The target was a bacterial ArsR family transcriptional regulator.

Target sequence: MSTDAAAEESTEALESTCGSDAPLTEKLPSEEVTARTVRLLKGFADGTRLRILCLLRGQEVCVHDLVEALEMSQSAVSHQLRVLRDARLVSHRREGRHVYYRLADDHVREMLDNAFTHGAETESQ

Starting minibinder sequence: GDELLEEAAEVMASIIERVEKPEDKAYFEKNFEKFLEYRETGELSDELREDLEDLVYNLFYKVFYLKGQPIAGYSSDEAFDILERLSDLIQ

A model of the two together, with the target as the first chain:
């Protein structure tokens, strides 16, 4: 019954009974998608960058106004914007002599909103 | 061209001289050195292109703040034009 061979047969039967559905590994994204997703999430993981993303919610904002609103040095804001661009959380465009930033897409906005909604929840005691 | 790169260098140096915040000045000086390397070699890696685009966009902001003061003997409009043409060149 519970010999090594019987354990293997019992395991196969249990896996057949439990695993009539697709194997668990089918739920894993590719390594490439995982790496891109990690880079994306790392882009969110900073207090200053979250403030920038919030300022961009629902609007395009010129760099001049971002620098003033954040009360940071121009170079510090530029650095944070570069990190956000590299993480594909924002995009920018030039219009004449002004550079405007916006959230990259609606998925980023949804992620931002969900993160703050969850972060505002208190733990059940 | 080569003339554009010389004009851009003059504009950048003049603006950087006027930068007051030490953190910003260090940023501009570091990236100005990268621009000079590009001018000398003509080589433009993806990383260097992004650094130089950021440099130009931050310089637009500084030209805007100078509100018509001359920049290396150029008007603000001329300095903007030089920087815009550089941006187009390095894309």

All structures and binding outcomes described here came from prediction, and none was measured.

## Design 1: K62Q

In the starting binder, K62 on helix 3 hydrogen-bonded to target Q74. Introducing K62Q was predicted to raise binding greatly, and this design became the current lead. Glutamine kept the hydrogen bond, while binder F64 gained packing against target R97 and binder Y65 lost its packing against target H64. Shedding a positive charge probably suited this arginine-rich target surface.

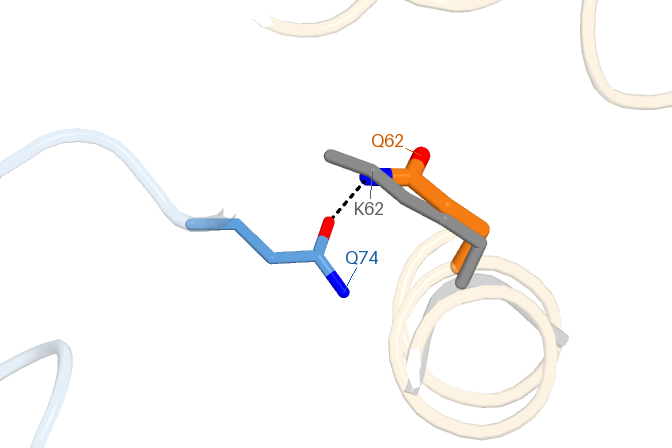
K62Q beside target Q74, with the old side chain in gray, the new one in orange and the target in blue. Each close-up shows one of several predicted models, with close polar atoms joined by dashes; some don't hold up in repeat predictions, and the text doesn't count them.

## Design 2: S87A

Binder S87, on helix 4, only grazed target R94. The S87A form was predicted to grip the target more tightly, and it was carried forward. Alanine packed against R94, binder E53 gained a hydrogen bond to target H92, and binder F60 settled against target R97 and V99. A small nonpolar side chain may have let the surfaces fit more closely.

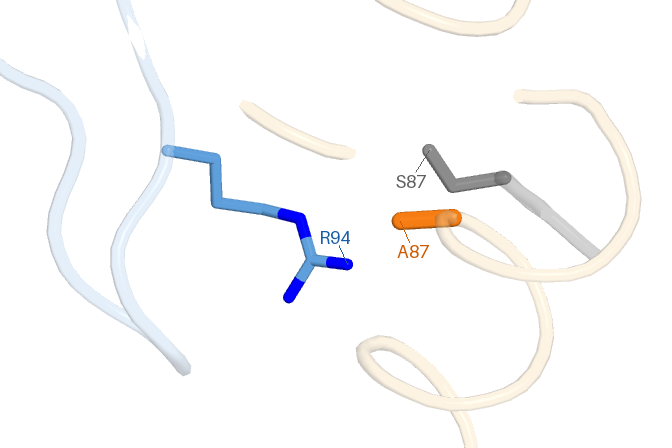
S87A beside target R94.

## Design 3: R18K

Binder R18, on helix 1, had no lasting contact with the target. The computed effect of R18K on binding was about neutral, so the current lead stayed. Lysine made no lasting contact either, as might be expected of a conservative replacement outside the interface.

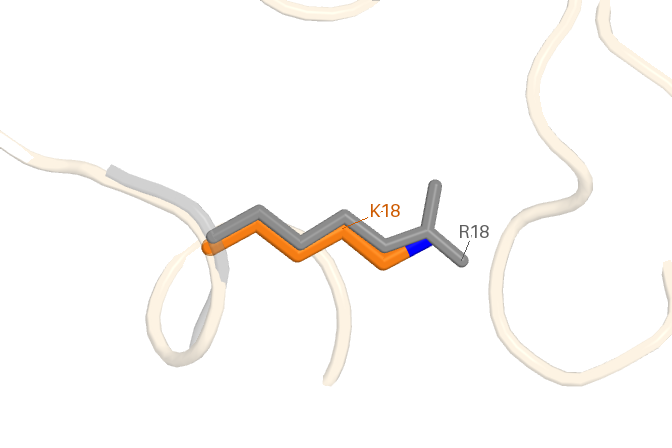
R18K, with no target residue near enough to draw.

## Design 4: F64Y

Binder F64, on helix 3, lay against target H64, R97 and H98. Once F64Y was in the sequence, predicted affinity was lower, and phenylalanine was retained. Tyrosine made no consistent target contact. Binder F28 also lost its packing against target Q74, and binder Y61 its hydrogen bond to target E68. The added hydroxyl may have been hard to accommodate.

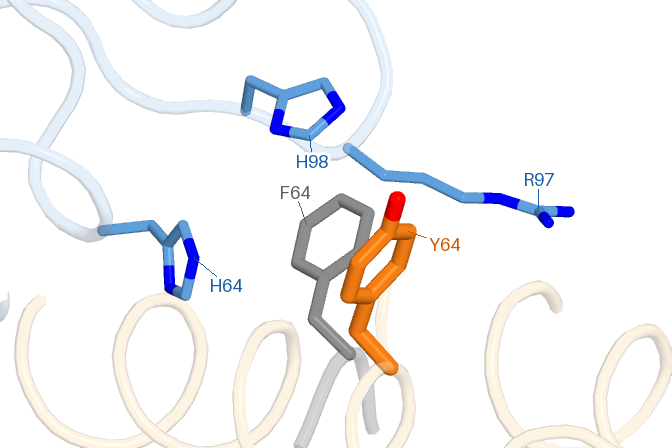
F64Y with target H64, R97 and H98.

## Design 5: F80R

Binder F80, on helix 4, rested against target R97. When F80R was modeled, the complex was strongly destabilized, and the replacement was dropped. The new arginine still touched R97 but brought like charges together, a likely cost on top of losing the ring. Contacts shifted elsewhere too, with binder E53 and Y57 both losing their hold on target H92.

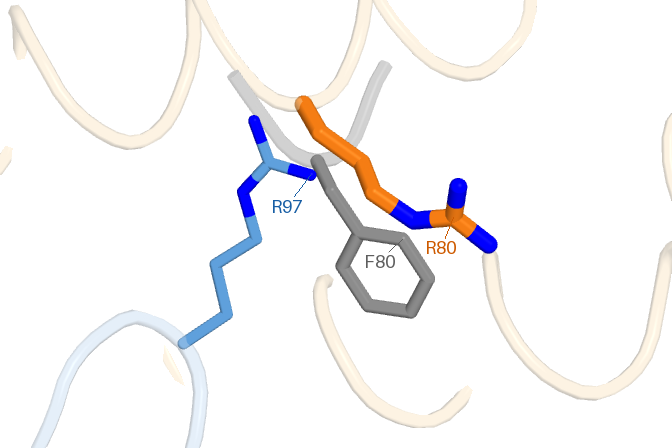
F80R beside target R97.

## Design 6: N58K

Binder N58, on helix 3, hydrogen-bonded to target Q74 and S78 and also packed against Q74. Introducing N58K was predicted to lower binding sharply, so asparagine stayed. The variant could not be placed reliably on the target, leaving its contacts unknown. A long, positive side chain probably could not reproduce the close polar fit of asparagine.

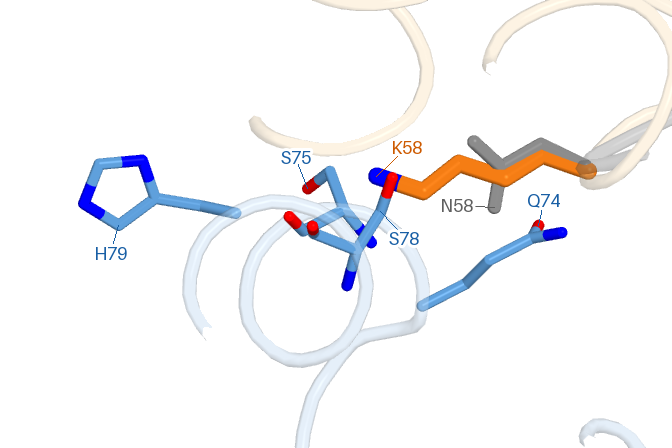
N58K laid onto the current lead's pose, with target Q74, S75, S78 and H79.

## Design 7: Y57D

Binder Y57, on helix 3, lay across the target's strand residues H92, R94 and V99. The Y57D form was predicted to grip far less tightly and was set aside. Aspartate reached only V99, and binder E53 and F60 lost contacts as well. A negative charge near target R94 apparently could not make up for the broad surface of the ring.

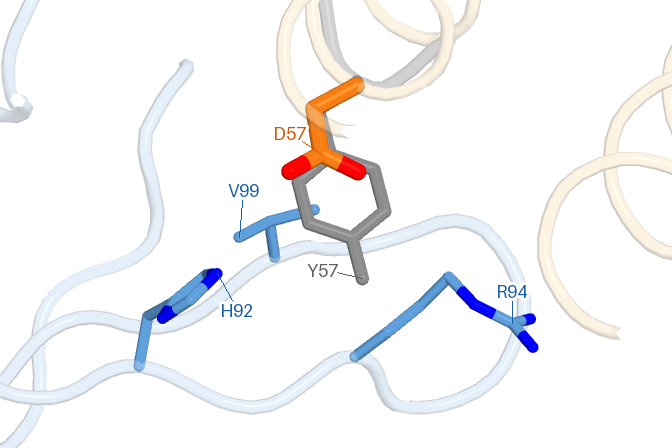
Y57D with target H92, R94 and V99.

## Design 8: A87Y

Binder A87, introduced in design 2, packed against target R94. The computed effect of A87Y on binding was detrimental, and alanine was kept. Tyrosine still met R94, but binder E53, F60 and E84 lost contacts with target H92, V99 and G96, respectively. Its bulk may have propped apart surfaces that alanine allowed to meet.

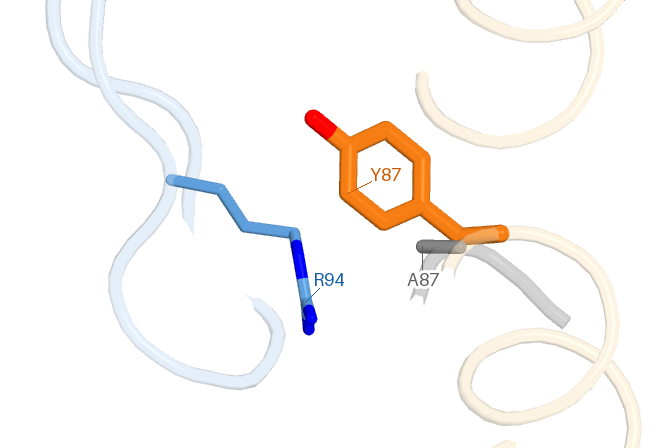
A87Y beside target R94.

## Design 9: F28A

In the current lead, F28 on helix 2 leaned against target Q74. Once F28A was in the sequence, expected affinity was much lower, and the replacement was discarded. Alanine no longer held that contact, and the links from binder E53 to target H92 and from binder F60 to target V99 disappeared. The ring may also have helped hold the binder's helices in position.

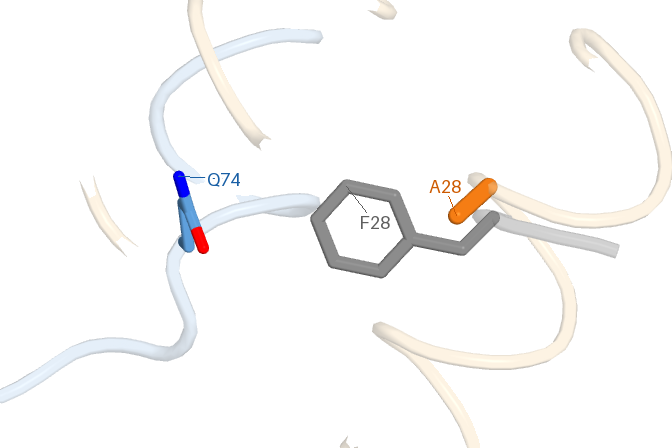
F28A beside target Q74.

## Design 10: K21E

Binder K21, in a loop, lightly brushed target M72 and S73. When K21E was modeled, the complex was essentially unaffected, and the current lead stood. Glutamate only skimmed S73. The position was probably too peripheral for a charge reversal to matter.

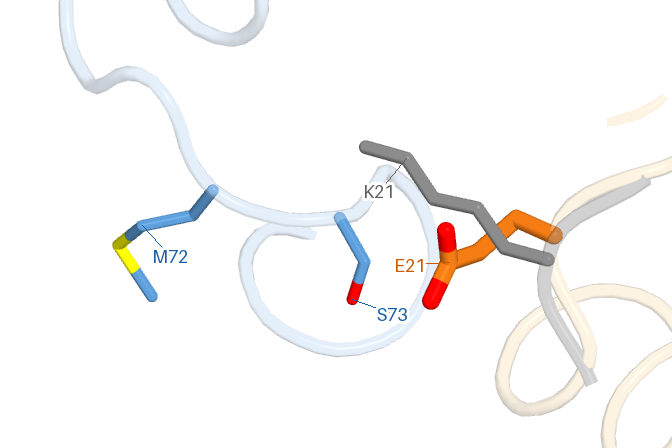
K21E with target M72 and S73.

## Design 11: D24N

Binder D24, on helix 2, packed against target Q74 and hydrogen-bonded to the backbone and side chain of target S75. Introducing D24N was predicted to lower binding greatly, so aspartate remained. Asparagine kept the bonds to S75 and also bonded to the Q74 backbone, so local hydrogen bonding did not explain the loss. A charged acceptor may have made stronger bonds, and contacts lost by binder F28, E53 and F60 may have contributed.

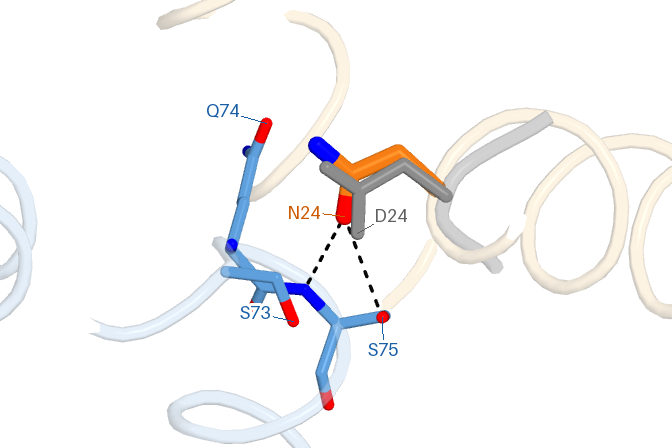
D24N with target S73, Q74 and S75.

## Design 12: D24Y

The same binder aspartate, seated against target Q74 and S75, was next replaced with tyrosine. The D24Y form was predicted to hold the target far less tightly and was not kept. No dependable binding arrangement emerged. The large, neutral ring probably could not fit where the compact carboxylate had met the target's backbone.

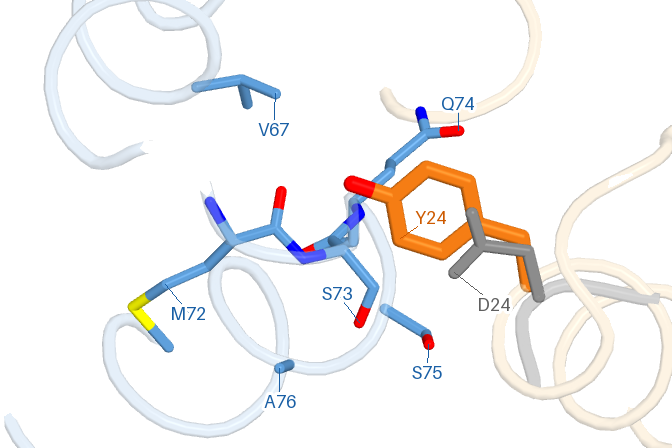
D24Y laid onto the current lead's pose, with target V67, M72, S73, Q74, S75 and A76.

## Design 13: Y65K

Binder Y65, on helix 3, had touched target H64 and E68 at the start but had no persistent contact in the current lead. The computed effect of Y65K on binding was favorable, and it joined K62Q and S87A in the current lead. Lysine had no persistent contact either, so the contacts did not explain the gain. Longer-range attraction to target E68 was one possibility.

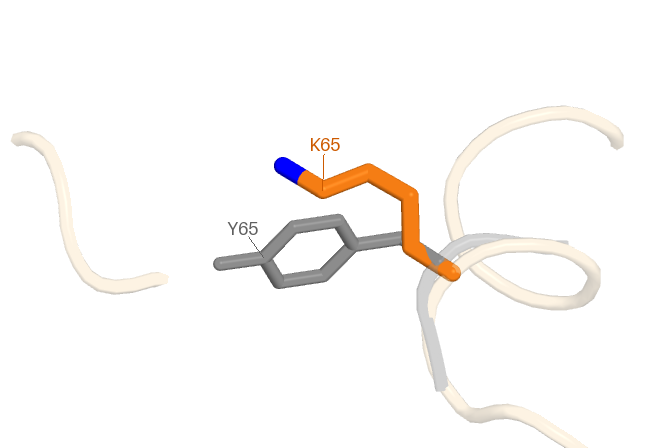
Y65K, with no target residue near enough to draw.

## Design 14: D51Q

Binder D51, on helix 3, formed a salt bridge with target R82. Once D51Q was in the sequence, predicted affinity was lower, and aspartate was retained. Glutamine made only glancing contact with R82, so the missing charge pair was the likely cause.

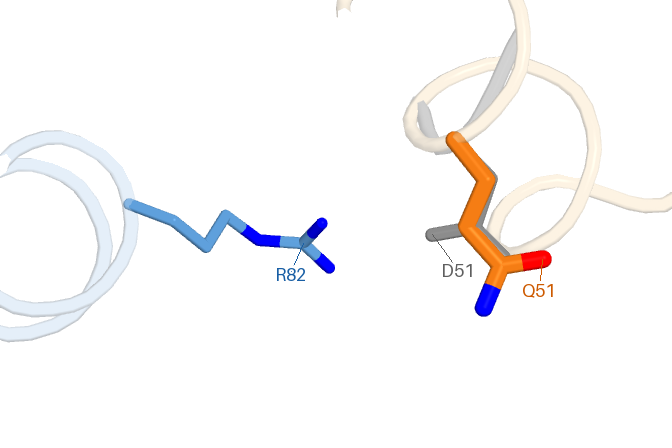
D51Q beside target R82.

## Design 15: F80I

Binder F80 still lay against target R97 in the current lead. When F80I was modeled, the complex was greatly destabilized, and the replacement was rejected. Isoleucine also touched R97, but binder E84 lost both its packing and its salt bridge with that arginine. Together with F80R, this suggested that nonpolar character alone was insufficient, and that a flat ring helped position R97.

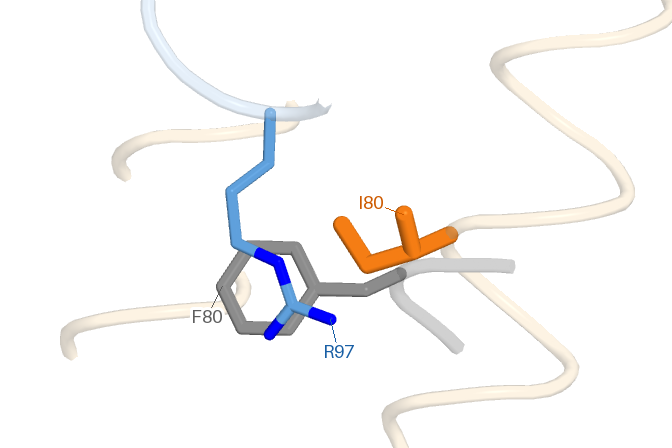
F80I beside target R97.

## Design 16: D24S

In the current lead, D24 hydrogen-bonded to the backbone of target Q74 and S75 and to the S75 side chain. Introducing D24S was predicted to lower binding steeply, and the current lead was unchanged. The variant had no trustworthy placement on the target. Asparagine, tyrosine and serine differed in size but all lacked a charge, which pointed to a need for the carboxylate itself.

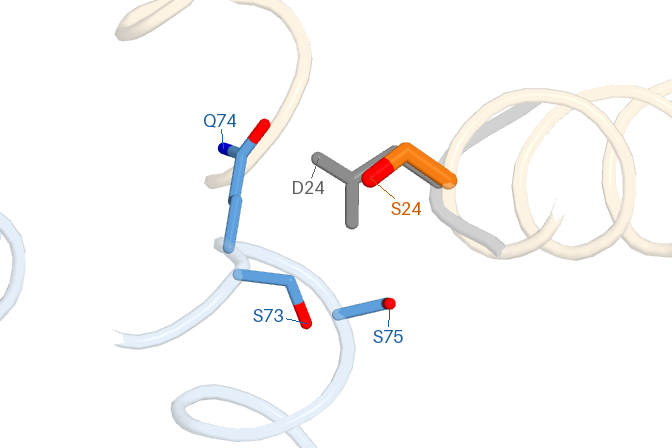
D24S laid onto the current lead's pose, with target S73, Q74 and S75.

## What the predictions favored

The best overall was design 13, which carried K62Q, S87A and Y65K and was predicted to bind far better than the start.

Final sequence: GDELLEEAAEVMASIIERVEKPEDKAYFEKNFEKFLEYRETGELSDELREDLEDLVYNLFYQVFKLKGQPIAGYSSDEAFDILERLADLIQ

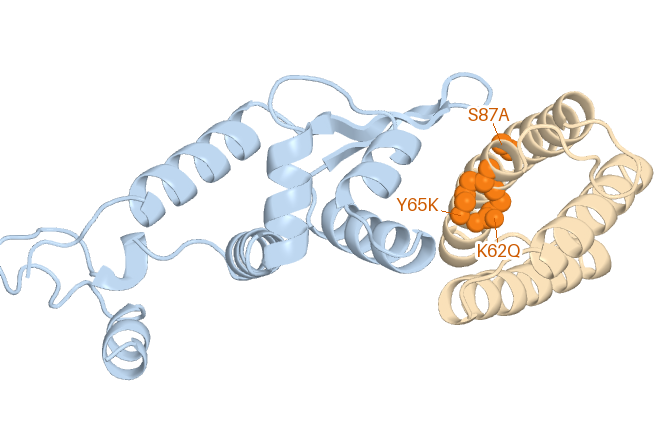
The whole final complex, with the target in pale blue, the binder in pale orange and the side chains changed by K62Q, S87A and Y65K as orange spheres.

Around target Q74, S75 and S78, the predictions favored precise polar partners on the binder: aspartate at 24, asparagine at 58, and glutamine over lysine at 62. The target's arginines were met by acids, with binder E50, D51 and D54 at the target's R82 and R85 patch, binder D77 and E84 at target R97, and binder D88 at target R94. Of these salt-bridging residues, only D51 was varied.

The predictions also favored aromatic rings on the binder: Y57 across target H92, R94 and V99, F64 at target H64, and F80 at target R97. Binder F28 was much preferred to alanine, although its contact with target Q74 did not persist in the final model. Binder position 87 did best with a small nonpolar side chain, and position 65 preferred lysine to tyrosine for unclear reasons. Positions 18 and 21 tolerated the replacements tried.

The binder changes to avoid, by these predictions, were removing the charge at 24 or 51, placing a positive side chain at 58 or 80, losing the ring at 28, 57 or 80, and adding a hydroxyl at 64 or bulk at 87.